# Mutating a nanobody against a Rhodanobacteraceae protein

Our target is a putative DNA-binding domain-containing protein from Rhodanobacteraceae.

Target sequence: MSGLRAMQRQLADALRADAMPHLASLHGDGVADATSRLAVYHHGYRLRLVEALRTEFPGLALLAGKRFANVLHDYVTAHPSTHFNIRWHGEGLADFLAYASPWCERPALAEMAQLDWAISTAFDAADHPTITASELAHVPPDGWATLRLHPLPHARVLRVTHNIAALRRAADRGTARPALRRLRQPRHLLVWRPALEVRYRPVAPAEFPALQAALHGETFAKLCERLAQRHGARSALPRMAALLGQWMNEGLIGRLDTT

Starting nanobody, numbered sequentially along the chain: DVQLVESGGGLVQPGGSLRLSCAASGFTVSDYTSGWFRQAPGKEREFIGTIGSKYGSAWYAVSEKGRFTISRDNSKNTLYLQMNSLRPEDTAVYYCARRDPGLLDFYFAYWGQGTLVTVSS

Every statement about binding is a prediction from modeled interfaces, with structures and outcomes computed rather than measured.

1. We begin with the binder mutations Y55->T, L103->I and F106->L, which together are predicted to be neutral. In CDR2, T55 still touches target W88 and hydrogen-bonds to target E91, but no longer reaches the target's R87 and W117. In CDR3, I103 trades target F208 for Q212, while L106 keeps the phenylalanine's contacts. The starting sequence remains our working design.

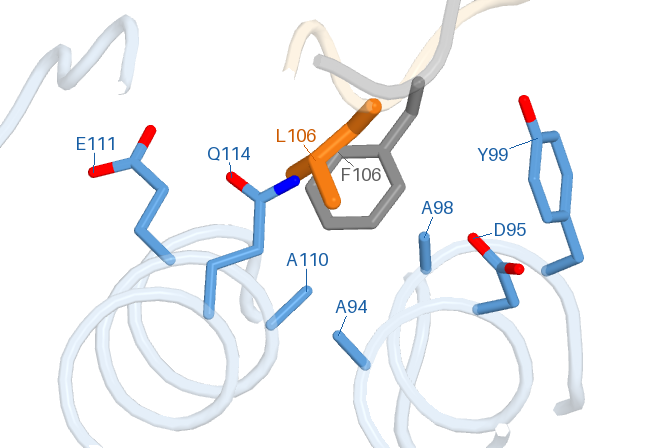
F106->L is shown near target A94, A98, A110 and Q114, with the old side chain gray, the new one orange and target residues blue. Dashes in these pictures mark polar contacts in a single prediction; only those that persist from model to model count as bonds in the text.

2. The CDR2 variant T50->H, S53->K and W59->M ranks far worse. Originally, T50 hydrogen-bonds to target D95, S53 grazes target E91, and W59 lies against target H79, D95, F96, Y99 and A100. Losing that broad ring may be costly, but the variant has no reliable modeled placement, and we cannot separate the three mutations.

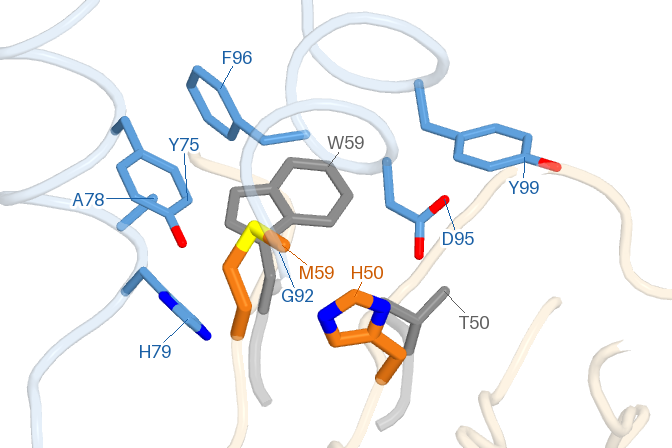
W59->M and T50->H are shown with target H79, D95, F96 and Y99.

3. With Y55->S and F106->P, the ranking is essentially unchanged, and we keep the working design. Both positions give up their packing but retain backbone hydrogen bonds, to target E91 and Y99 respectively. This suggests that neither aromatic ring is essential.

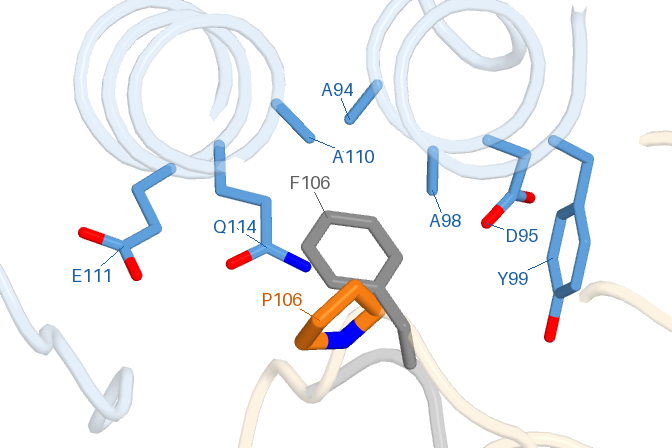
F106->P is shown near target A94, A98, Y99 and Q114.

4. Pairing Y55->N with L103->F is computed to be unfavorable. In the working design, L103 sits against target V157 and F208, where a rigid ring might fit poorly. The new complex is too uncertain to confirm that, and the mutation at 55 may also contribute.

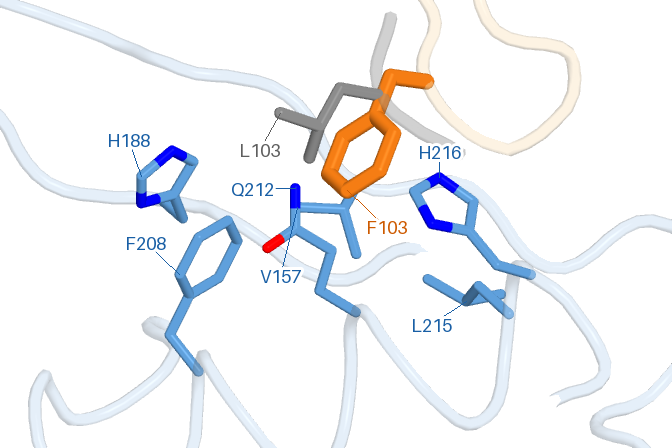
L103->F is shown among target V157, F208, Q212 and L215.

5. Next, S57->G with F106->Y underperforms badly in silico. S57 normally hydrogen-bonds to target E91 and the backbone of target W88. Glycine removes its hydroxyl, while tyrosine adds one beside the target's A94, A98 and A110. Either could hurt, but we have no dependable structure to tell us.

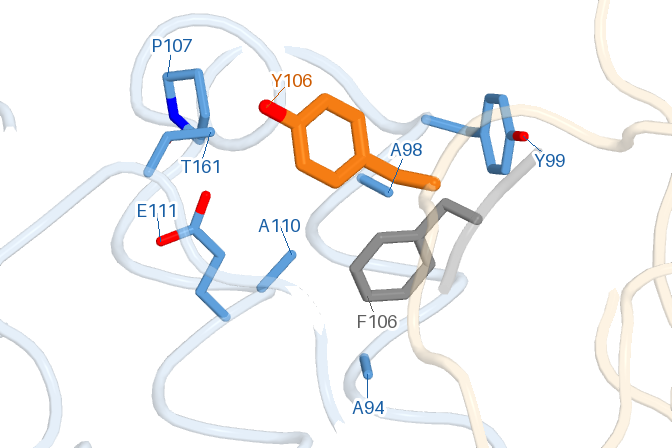
F106->Y is shown near target A94, A98, P107 and A110.

6. The combination of R99->L and F108->N is predicted to be strongly deleterious. Binder R99 forms a salt bridge with target D95, and binder F108 rests on target Y99. Leucine lacks the charge and asparagine lacks the ring, a plausible explanation, although the variant's position on the target is uncertain.

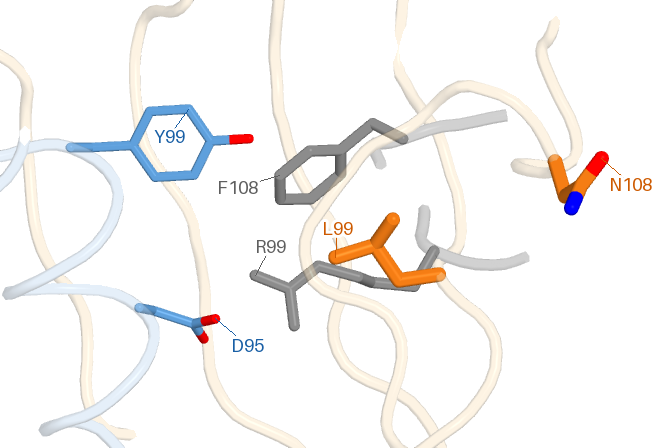
R99->L and F108->N are shown with target D95 and Y99.

7. A variant carrying G52->Y, G102->V and F106->L ranks better and becomes the working design. Both glycines made only glancing contact. Now Y52 covers target E91 and G92 and hydrogen-bonds to target D95, while V102 meets target L215 and pairs its backbone with the target strand at V157. L106 keeps its backbone bond to target Y99. Filling space at the glycines probably helps, though no mutation is tested alone.

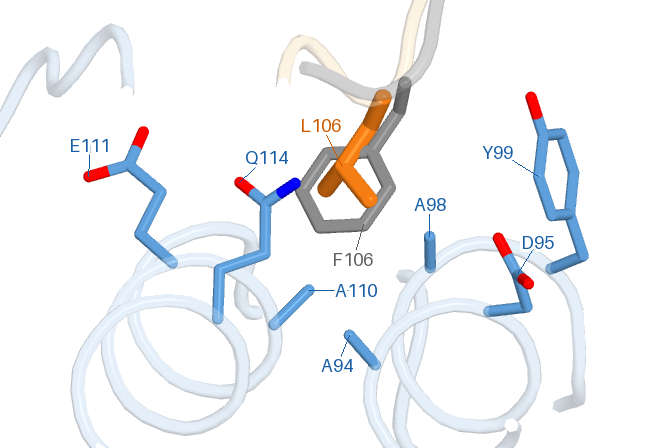
F106->L is shown beside target A94, Y99 and Q114.

8. From this design, Y52->T, R99->K and D100->A together rank worse. K99 preserves the salt bridge to target D95, but T52 loses target G92 and its own bond to D95. A100 cannot make the aspartate's hydrogen bond to target H216. Keeping the charge at 99 is apparently not enough when these side chains shrink.

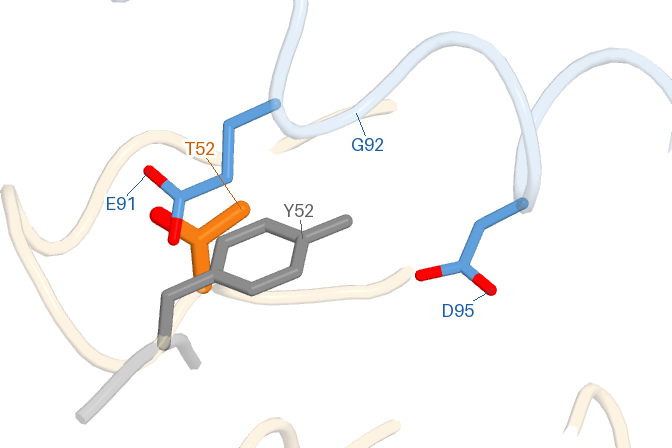
Y52->T is shown with target E91, G92 and D95.

9. The pair K54->R and P101->E is computed to be favorable, and we carry both forward. R54 leans on target W88, as the lysine did. E101 makes a backbone hydrogen bond to target R156, which the proline only brushed. Removing proline's constraint may let the loop settle against the strand.

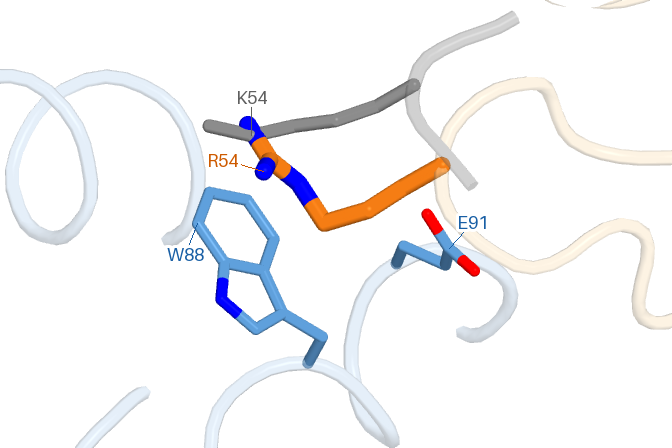
K54->R is shown beside target W88 and E91.

10. Now we take R54->W, E101->D and D105->Q, and the variant underperforms in silico. W54 adds packing against target E91, but D101 loses the backbone bond to target R156. Q105 makes only slight contact and removes a negative charge near target R159. Those losses may outweigh the added packing.

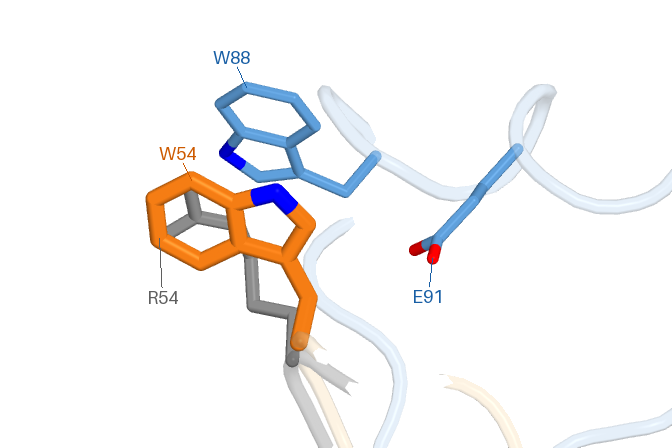
R54->W is shown beside target W88 and E91.

11. Introducing Y52->K and A58->K is predicted to be deleterious. K52 forms a salt bridge with target D95 but gives up the ring's packing on target G92 and D95. K58, like the alanine, hardly reaches target H79. A new charge pair evidently does not guarantee a better ranking.

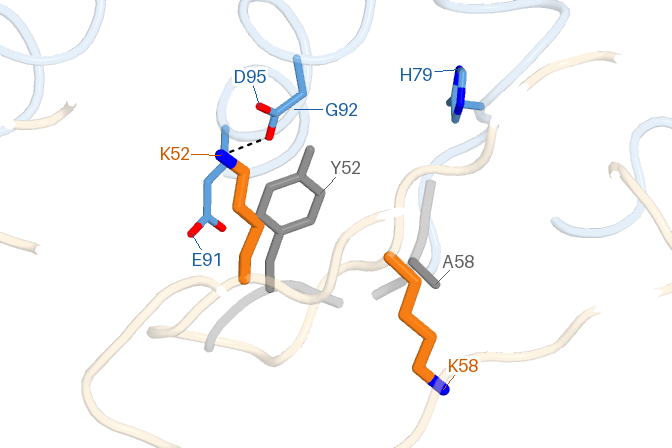
Y52->K and A58->K are shown with target H79, E91, G92 and D95.

12. With L103->I and Y107->D, the variant outperforms the working design in silico and replaces it. I103 stays on target V157 and shifts from target F208 to Q212. Y107 only skimmed target Y99, and D107 has no lasting contact. The contacts do not clearly explain the gain, and L103->I also appeared in the neutral first variant.

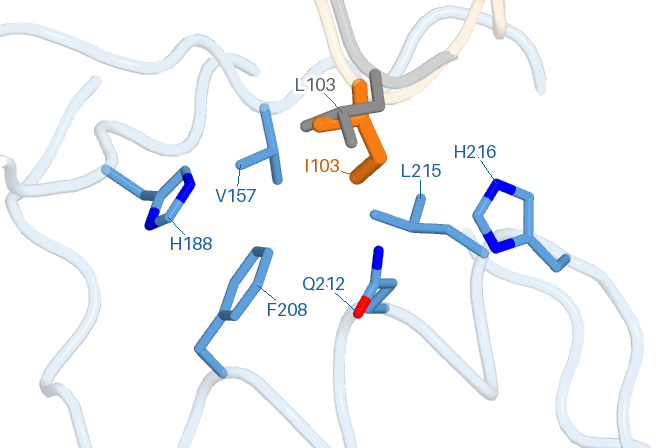
L103->I is shown among target V157, F208, Q212 and H216.

13. On its own, V102->L is predicted to be neutral, so valine stays. Leucine touches target R156 instead of L215, and the backbone pairing with target V157 survives. Either aliphatic side chain seems compatible with that pairing.

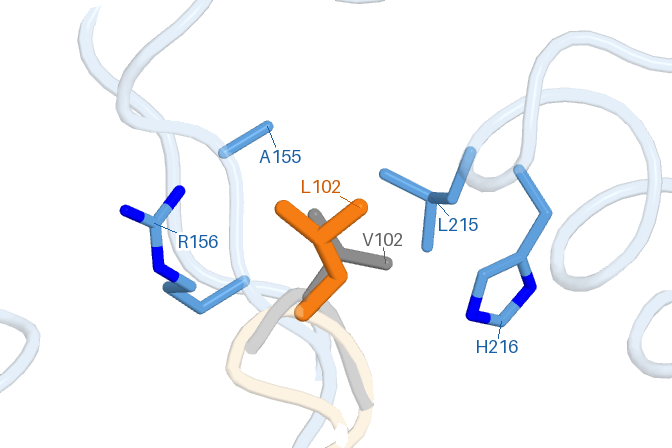
V102->L is shown near target A155, R156, L215 and H216.

14. Combining Y52->N with W59->V ranks worse. N52 keeps target E91 but loses G92 and the hydrogen bond to D95. V59 retains target H79 and F96 and picks up G92, but falls short of target D95 and Y99. This helical surface seems to suit large rings, which can span several residues.

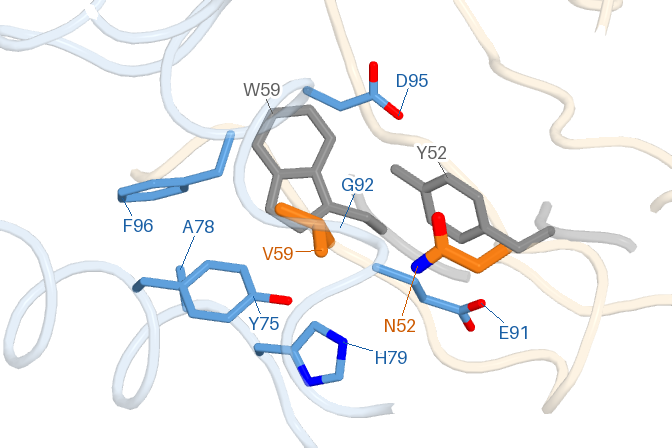
W59->V and Y52->N are shown with target H79, E91, G92, D95 and F96.

15. The single mutation Y55->H is predicted to be beneficial and joins the working design. The tyrosine lay against target H83 and W88 and hydrogen-bonded to target N85, whereas histidine only grazes target W88 and E91. Elsewhere, binder I103 gains target F208 and binder D105 gains a backbone bond to target Q114, while binder Y52 and S57 lose hydrogen bonds. Local contacts do not explain the gain, which may come from a shift in how the nanobody sits.

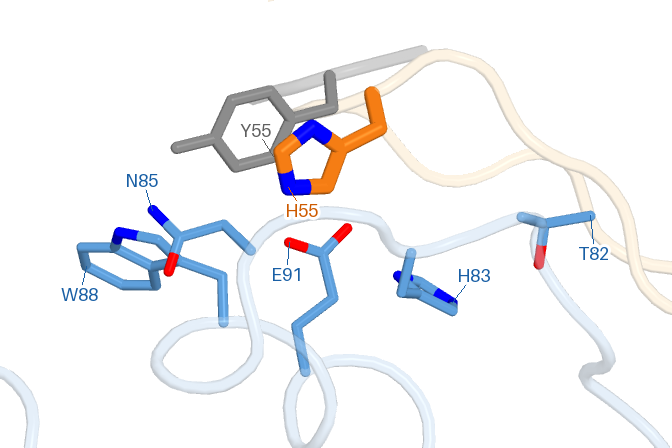
Y55->H is shown near target H83, N85, W88 and E91.

16. Alone, D105->W is computed to be strongly unfavorable. The aspartate forms a salt bridge with target R159 and a backbone bond to target Q114. Tryptophan still lies against that arginine but loses both interactions, and binder F108 comes off target Y99. The likely lesson is that bulk cannot replace complementary charge here.

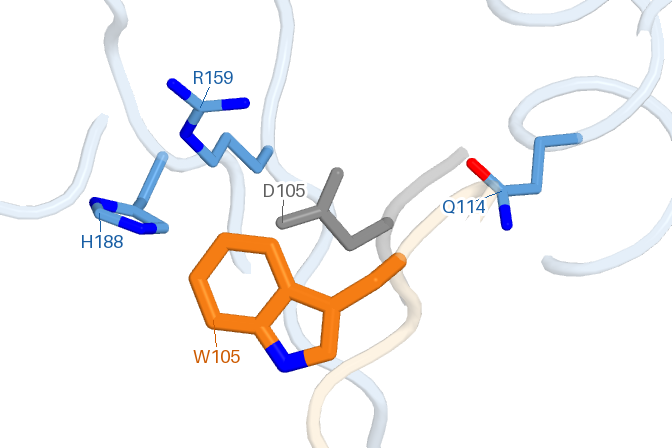
D105->W is shown with target Q114, R159 and H188.

17. The variant with S53->R, R99->T and L106->F ranks worse. F106 packs more widely than leucine, adding target A94, A98 and Q114. However, R53 brings a positive charge near target R156, T99 loses the salt bridge to target D95, and binder D105 loses its bridge to target R159. The electrostatic costs plausibly dominate.

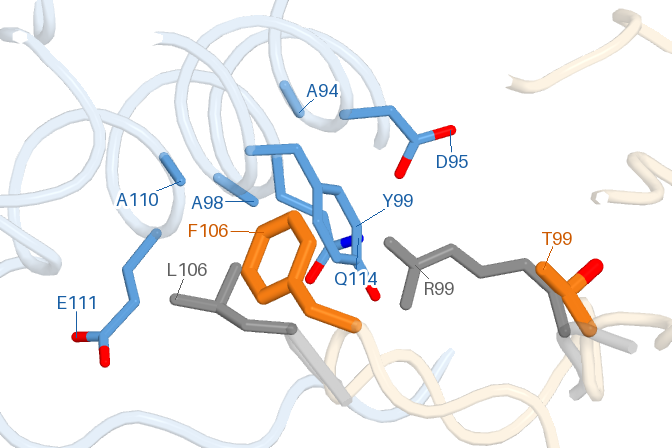
L106->F and R99->T are shown near target A94, D95, A98 and Q114.

The best design overall is variant 15, which ranks far better than the start and has a confidently predicted interface. It carries G52->Y, K54->R, Y55->H, P101->E, G102->V, L103->I, F106->L and Y107->D.

Final sequence: DVQLVESGGGLVQPGGSLRLSCAASGFTVSDYTSGWFRQAPGKEREFIGTIYSRHGSAWYAVSEKGRFTISRDNSKNTLYLQMNSLRPEDTAVYYCARRDEVILDLDFAYWGQGTLVTVSS

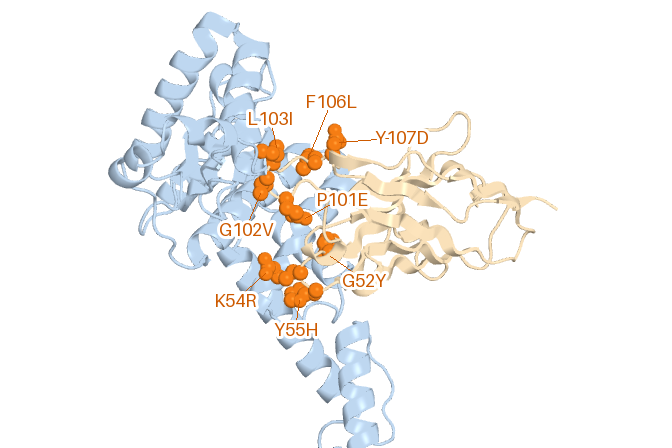
The final complex is shown with the target pale blue, the binder pale orange and the side chains that differ from the start as orange spheres.

So what does this target want? Along its R156 to R159 strand, the predictions favor a CDR3 that hydrogen-bonds through the backbone at binder positions 101, 102 and 104. Aliphatic side chains at 102 to 104 cover target V157, L158, F208 and L215. The predictions also favor matched charges, with binder D105 facing target R159 and a positive residue at binder 99 facing target D95. Binder D100 adds a hydrogen bond to target H216.

On the helical surface, the favored designs place large aromatics at binder 52 and 59, and gather binder F37, F47 and F108 around target Y99. Binder R54 rests on target W88, histidine is preferred to tyrosine at binder 55, and leucine suffices at binder 106.

The predictions argue against shrinking the rings at binder 52 and 59, breaking either salt bridge, or adding positive charge near target R156. Of these warnings, only the one at binder 105 rests on an isolated mutation, and the others are inferred from combinations.